# Shaping a minibinder against a MarR family regulator

An arginine projects from a helix in the middle of this binding site, offering a positive tip for charge pairing and a long stem for packing. It belongs to the target, a DNA-binding MarR family transcriptional regulator from Micrococcales.

Target sequence: MSSPTGEPDEQSTNGRSTTEERSSGYWYPHHQGATSVDVLNLLRRYRSAETDMRSRTRSSMNMNETDLIALRYLLKAQREDRVVLQRDLVRTLGVTSASVTALVDRLVKSGHVRREPHPNDRRAVIVVPTVDSDNEVRETLGAMHQRMIALVDGLDENELAAVAKFLGGMVSAVQASQSLDDELREVVREHNSGRGDSSPEHP

Starting binder, 78 residues: SMSKEEFKEYLKSVLKGQKEIFDEEEKKILERIYLSPHGKVLVFTKEEEEETLKKLNPEERRIFRRQLIYEALMDGWP

The predicted pose of the binder on its target:
Amino acid sequence: MSSPTGEPDEQSTNGRSTTEERSSGYWYPHHQGATSVDVLNLLRRYRSAETDMRSRTRSSMNMNETDLIALRYLLKAQREDRVVLQRDLVRTLGVTSASVTALVDRLVKSGHVRREPHPNDRRAVIVVPTVDSDNEVRETLGAMHQRMIALVDGLDENELAAVAKFLGGMVSAVQASQSLDDELREVVREHNSGRGDSSPEHP
Amino acid sequence: SMSKEEFKEYLKSVLKGQKEIFDEEEKKILERIYLSPHGKVLVFTKEEEEETLKKLNPEERRIFRRQLIYEALMDGWP
């Protein structure tokens, strides 16, 4: 049963153990389920806060959600010195070619990207973020990122290990659900094929 | 891919956008680090990061590590 606060009644006490007692929510590793519930509630709250932040960023940059996803992808490729073709966005974004053309048109009009002809393939169009696009993103999110950098930089080795263990475990749990879906799909396929071979099929 | 001159202009724009995080002296240090032998990308391999860190004094290491954290945050932003 989830608990939205997870706060113990004795929150006013401090300085007790080597596990660093926290004033808010009385953070103590062995607390009965409430500590676990607090962490899960914080993860849920973080996801909600991140969703709100993404909405504010889109509004600040006058972009819809798909535009921002595309720009993020293009900026990441630029940091990696990797060329992105307009047609690559079709696969990456999972939208139609017409939708990508309209999207790129909007980003060109807003000054966030430009098109370049491909030097060796006249049918190919390269999409490149403008010099100022990365700067705008960094400026828009600067104060938030400064606080996040300070947070991460302030975690000691034990704290980093605990966070990594938790987040890594959560990622693995979610990915195992995908693997189960794949396995179920294979069982159905084997059943329909008359069961000549029980070996798993590769996707 | 970007030429060295194109990368230099790109890097200047990136550093300008980081004014909330790094002061002018720290940005000069970052510019020097990123224009060194790896100077065509903002994203280093783990090996390149380790090699770079070995060449830096403690203050420069602190600044570079903060930049590495920041680039990881930029990968995850909306």

Nothing here is measured in a lab: structures and outcomes alike come from computational prediction. Each variant is built from the best design so far, the incumbent, and compared with it.

## Variant 1

Problem: The binder's Ile21 rests against target Gln146 and Ile149, while its Leu42 packs against target Arg79 and shares a backbone hydrogen bond with it. Is predicted binding weaker or stronger with I21Y and L42D?

Solution: Much weaker, with no reliable binding pose. Tyrosine may crowd the spot that isoleucine fills, and aspartate gives up leucine's nonpolar surface, but either edit could be responsible.

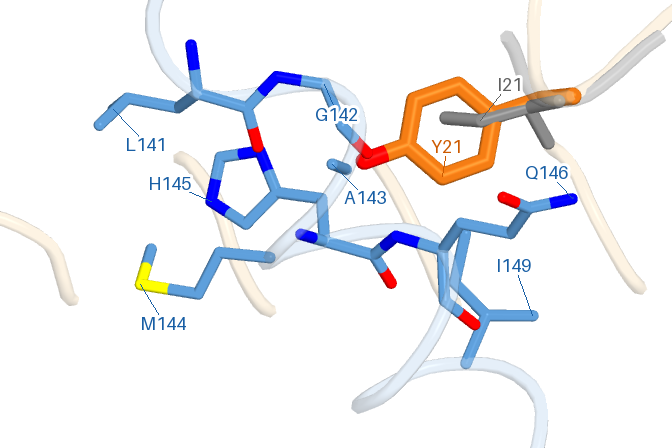
I21Y overlaid on the incumbent's pose near target Gln146 and Ile149, with the old side chain gray, the new one orange and target residues blue. The close-ups each come from a single predicted structure, whose polar contacts are dashed; the description keeps to bonds found in a majority of the models.

## Variant 2

Problem: I21K changes the same isoleucine, and E71D shortens a binder glutamate that forms salt bridges with target Arg79 and Arg138. Would they make the binder better?

Solution: Probably not; it looks far worse, and the model cannot place it with confidence. Lysine brings charge to a nonpolar contact, and aspartate may fall short of the arginines.

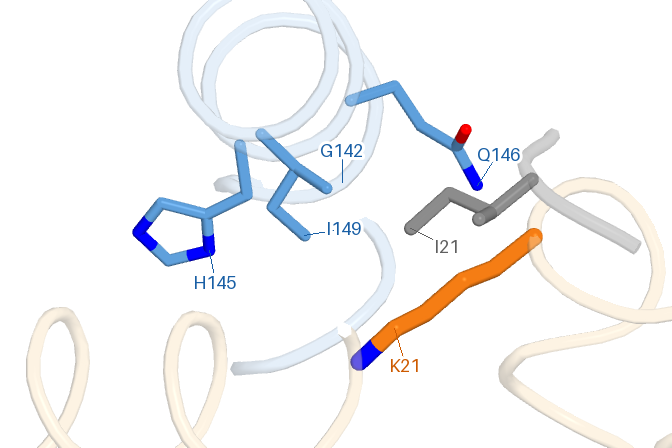
I21K beside target His145, Gln146 and Ile149.

## Variant 3

Problem: The binder's Tyr10 lies against target Gln78 and Arg79 and hydrogen-bonds to Asp134. Binder Leu42 also meets that arginine, and Leu73 contacts target His145 and Met148. Are Y10I, L42R and L73R a predicted gain or loss?

Solution: Seemingly a large loss, leaving no dependable pose. Isoleucine cannot supply tyrosine's hydrogen bond, and the new arginines plausibly suit neither a positive neighbour nor a nonpolar patch.

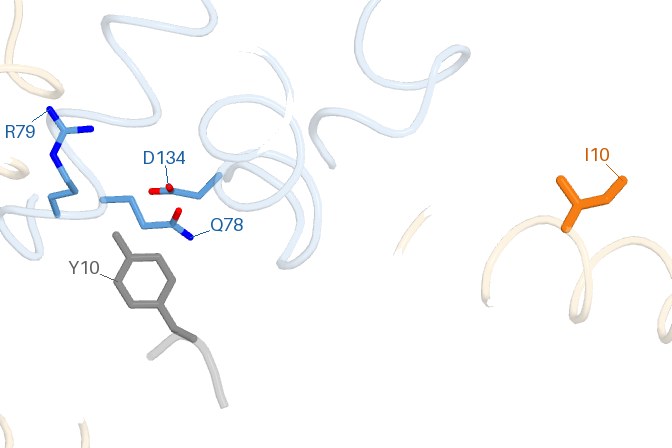
Y10I overlaid on the incumbent's pose near target Gln78, Arg79 and Asp134.

## Variant 4

Problem: Binder Glu9 grazes target Val131, Ile69 sits against target Ile149, Val152 and Asp153, and Leu73 meets target His145 and Met148. Do E9S, I69L and L73F leave predicted binding intact?

Solution: No, they impair it severely, and no convincing complex forms. Positions 69 and 73 stay hydrophobic, so side-chain shape may matter here, though E9S cannot be excluded.

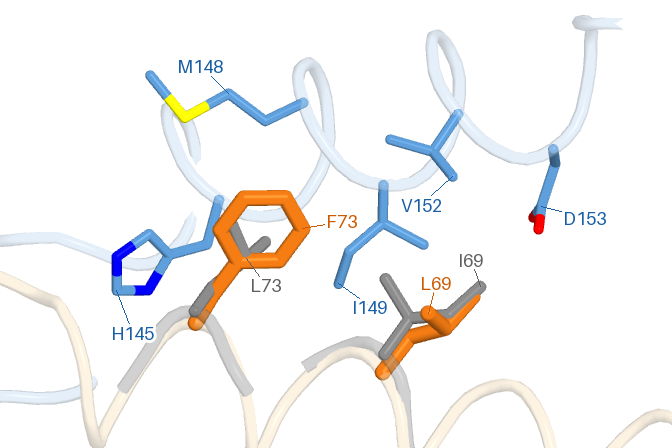
L73F and I69L facing target His145, Met148, Ile149 and Val152.

## Variant 5

Problem: Binder Met2 hydrogen-bonds through its backbone to target Asp81, and Val14 leans on target Asp134 and Arg138. Is modelled binding weaker or stronger with M2R and V14W?

Solution: Stronger, and this becomes the incumbent. Arg2 keeps the backbone bond, adds a salt bridge to target Asp81 and hydrogen-bonds to the backbone of target Gln78. Trp14 only brushes the target, so the new charge pair is the likelier explanation, although it is not tested alone.

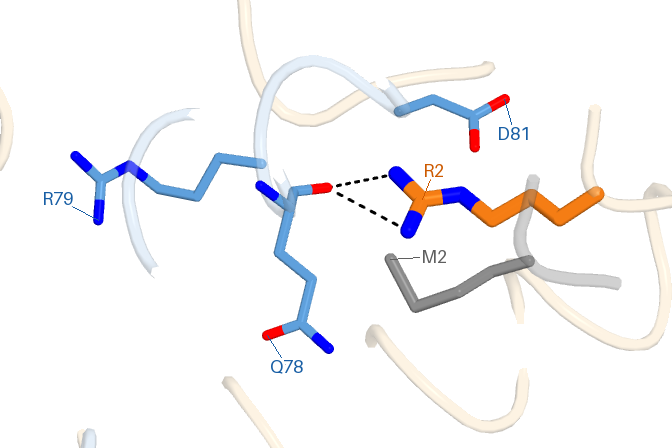
M2R beside target Gln78, Arg79 and Asp81.

## Variant 6

Problem: Binder Ser1 skims target Asp81, Val43 contacts target Arg79 and Glu80, and Pro78 now lies against target Met53 and Arg54. Would S1M, V43A and P78A make the binder better?

Solution: Probably, yes, and all three carry forward. Met1 remains peripheral, and Ala43 keeps the contact with target Glu80. Ala78 settles against target Leu68 and Arg72, and its backbone, like that of binder Gly76, hydrogen-bonds to target Arg54. Removing proline's rigid ring may let the tail seat better.

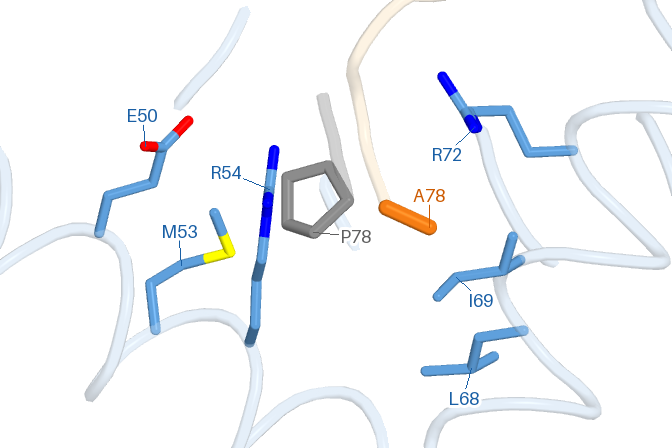
P78A among target Met53, Arg54, Leu68 and Arg72.

## Variant 7

Problem: Binder Glu20 touches target Arg138 and sits close to the like-charged Glu139. Binder Leu42 holds target Arg79, and Glu71 bridges both arginines. Are E20R, L42F and E71Q a predicted gain or loss?

Solution: Seemingly a loss. Arg20 gains a salt bridge to target Glu139, but Phe42 lacks the backbone bond to target Arg79, and neutral Gln71 forfeits its salt bridges. Those losses probably outweigh the new pairing.

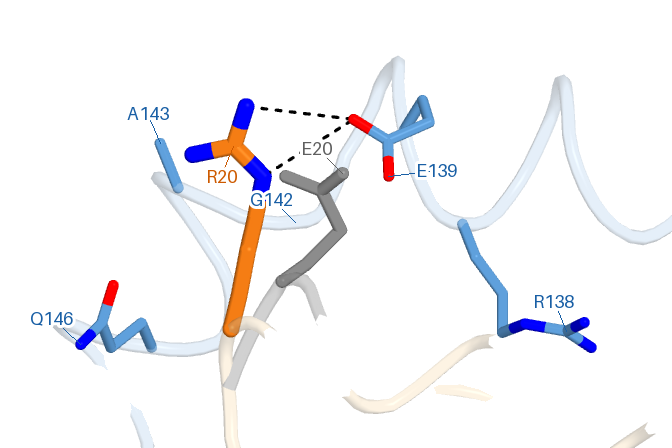
E20R near target Arg138, Glu139 and Gln146.

## Variant 8

Problem: Binder Lys16 lightly touches target Asn135, and Leu42 adjoins target Arg79. Binder Tyr70 hydrogen-bonds to target Arg138 and packs against it, His145 and Ile149. Do K16F, L42R and Y70F leave predicted binding intact?

Solution: No, they impair it greatly. Neither Phe16 nor Arg42 holds a stable contact, and Phe70 retains only target Ile149. The missing hydroxyl and repulsion between Arg42 and target Arg79 are both plausible causes.

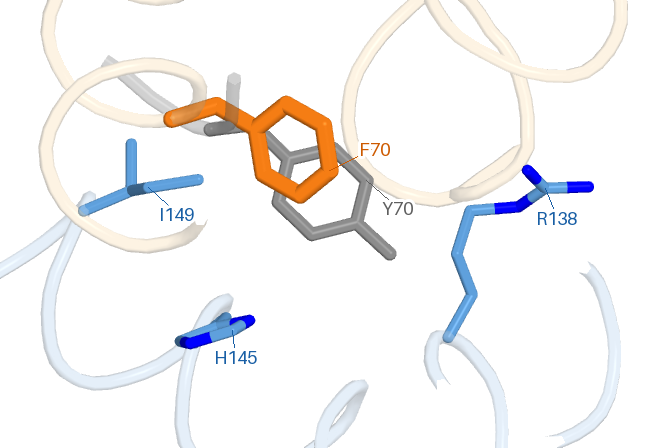
Y70F beside target Arg138, His145 and Ile149.

## Variant 9

Problem: Binder Trp14 brushes target Arg79, Asp134 and Arg138, Glu20 meets target Arg138 and Glu139, and Val41 rests on target Glu80 and Asp81. Is predicted binding weaker or stronger with W14D, E20R and V41A?

Solution: Weaker. Asp14 forms salt bridges with both target arginines, and Arg20 with target Glu139. However, Asp14 also approaches the negative target Asp134, Ala41 loses target Asp81, and binder Tyr70 stops packing on target Arg138. Added salt bridges apparently do not guarantee a better fit.

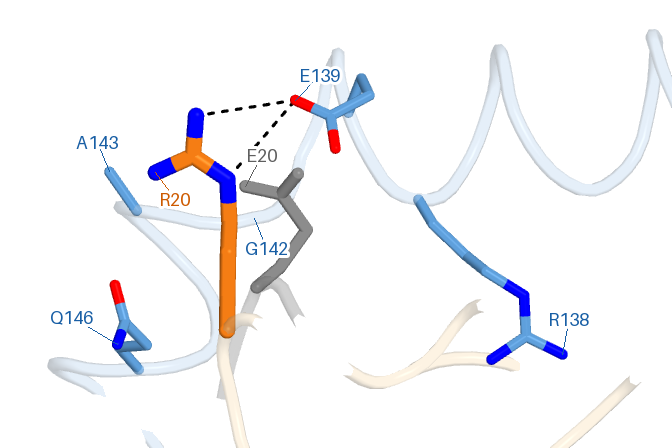
E20R with target Glu139, Gly142 and Gln146.

## Variant 10

Problem: Binder Met1 skims target Asp81, Ile21 contacts target Gln146 and Ile149, and Tyr70 hydrogen-bonds to target Arg138. Would M1Q, I21L and Y70F make the binder better?

Solution: Probably not; it looks far worse. Gln1 stays marginal, and Leu21 loses target Gln146. Phe70 packs against target Arg138, Leu141, Gly142 and Ile149 but cannot hydrogen-bond. Both variants with Y70F fare badly, which suggests, without proving, that this position needs a polar tip.

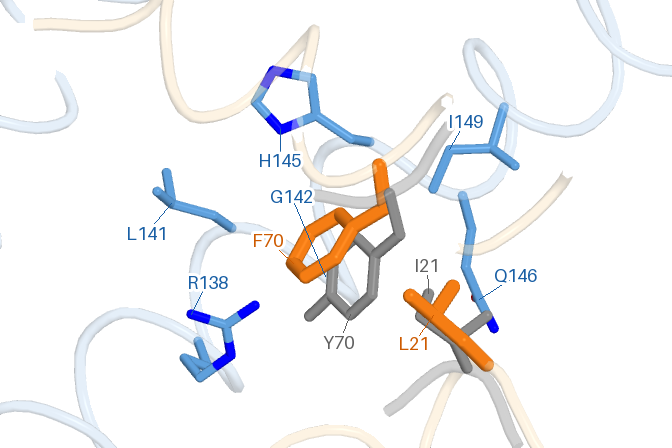
Y70F and I21L facing target Arg138, Leu141, Gln146 and Ile149.

## Variant 11

Problem: Binder Met1 lies near target Asp81, Tyr70 engages target Arg138, and Asp75 forms salt bridges with target Lys76 and Arg79. Are M1F, Y70R and D75A a predicted gain or loss?

Solution: Seemingly a large loss. Phe1 gains a backbone bond to target Asp81. Arg70 hydrogen-bonds to target His145 and the backbone of Arg138, but brings positive charge beside that arginine, while Ala75 gives up the salt bridges. Both changes likely mismatch this basic surface.

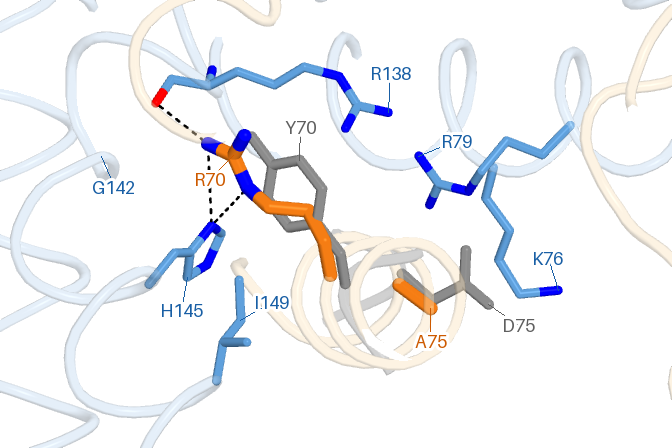
Y70R and D75A near target Lys76, Arg79, Arg138 and His145.

## Variant 12

Problem: Binder Trp14 and Gln18 make only glancing contact with target Arg138, while Tyr70 hydrogen-bonds to it. Do W14V, Q18M and Y70E leave predicted binding intact?

Solution: Yes, and they improve it, giving a new incumbent. The restored Val14 packs against target Asp134 and Arg138, and Met18 also lies against that arginine. Glu70 forms a salt bridge with it and hydrogen-bonds to target His145. Nonpolar packing plus an opposite charge seems to suit Arg138, though no edit can take sole credit.

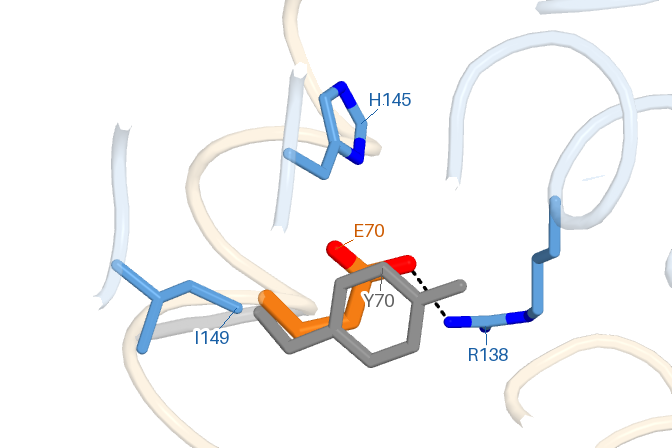
Y70E beside target Arg138, His145 and Ile149.

## Variant 13

Problem: Binder Glu20 now touches target Gly142. Binder Glu70 and Glu71 both pair with target Arg138, and Glu71 also with target Arg79. Is modelled binding weaker or stronger with E20Q, E70K and E71D?

Solution: Much weaker, with no trustworthy pose. Lys70 would turn attraction into repulsion, and Asp71 may again lack the necessary reach.

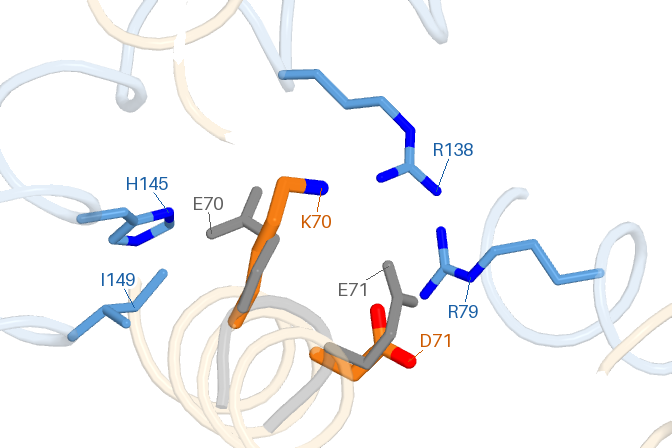
E70K and E71D near target Arg79, Arg138 and His145.

## Variant 14

Problem: Binder Ile21 and Arg66 both press on target Ile149, and Leu42 holds target Arg79. Would I21V, L42F and R66L make the binder better?

Solution: Probably not; it looks far worse, and its placement is uncertain. Valine may underfill position 21, and L42F has already accompanied a lost backbone bond, but there are no reliable contacts to settle the cause.

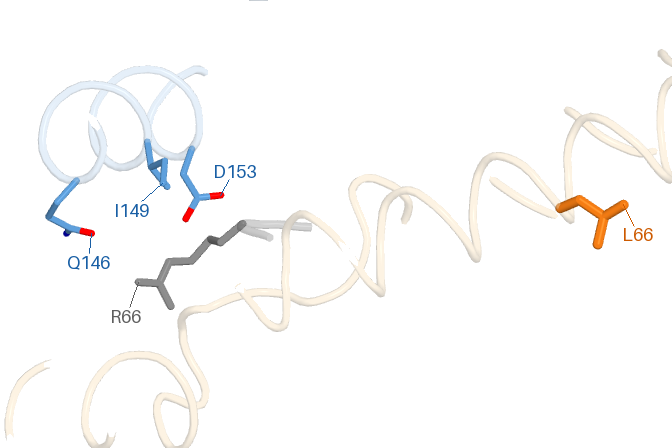
R66L overlaid on the incumbent's pose near target Gln146, Ile149 and Asp153.

## Variant 15

Problem: Binder Arg66 contacts target Ile149, and Met74 nestles against target Val137, Arg138 and His145. Are R66M and M74D a predicted gain or loss?

Solution: Seemingly a large loss, without a credible pose. Despite the nearby arginine, a short, charged aspartate probably cannot replace methionine's nonpolar packing. R66M may also contribute.

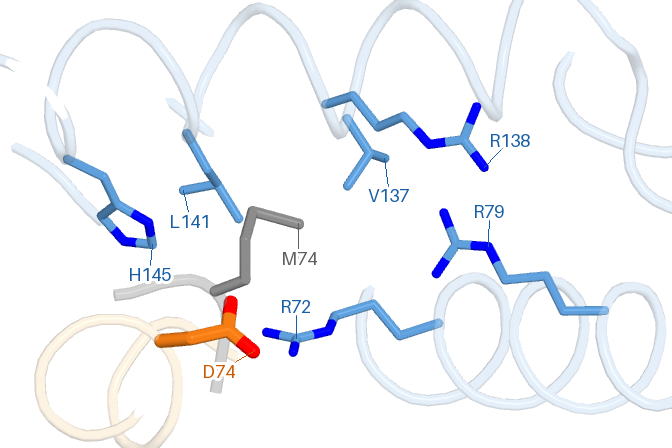
M74D among target Val137, Arg138, Leu141 and His145.

## What this target asks of a binder

The best design overall is variant 12, predicted to bind far better than the start. It carries S1M, M2R, Q18M, V43A, Y70E and P78A.

Final sequence: MRSKEEFKEYLKSVLKGMKEIFDEEEKKILERIYLSPHGKVLAFTKEEEEETLKKLNPEERRIFRRQLIEEALMDGWA

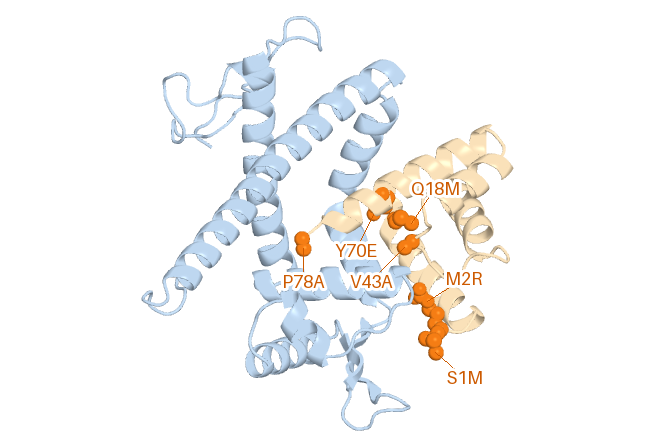
The final complex, with the target pale blue, the binder pale orange and side chains that differ from the start as orange spheres.

The predictions favor acidic binder residues against the target's basic patch: Glu70 for Arg138, Glu71 for Arg79 and Arg138, and Asp75 for Lys76 and Arg79. At the edge, binder Arg2 complements target Asp81.

They also favor closely fitted nonpolar side chains. The binder's Val14, Met18 and Met74 surround target Arg138, its Ile21 and Ile69 cover target Ile149, its Leu73 meets target Met148, and its Leu42 holds target Arg79. Binder Trp77, never edited, lies among target Met61, Leu68, Leu71, Leu75, Val137 and Leu141, followed by a small Ala78 whose backbone bonds to target Arg54.

The predictions disfavor positive charge or phenylalanine at binder position 70, shortening or neutralizing Glu71, removing Asp75, and replacing Ile21, Leu42, Arg66, Leu73 or Met74. Because every variant combines edits, these preferences remain inferences about any single position.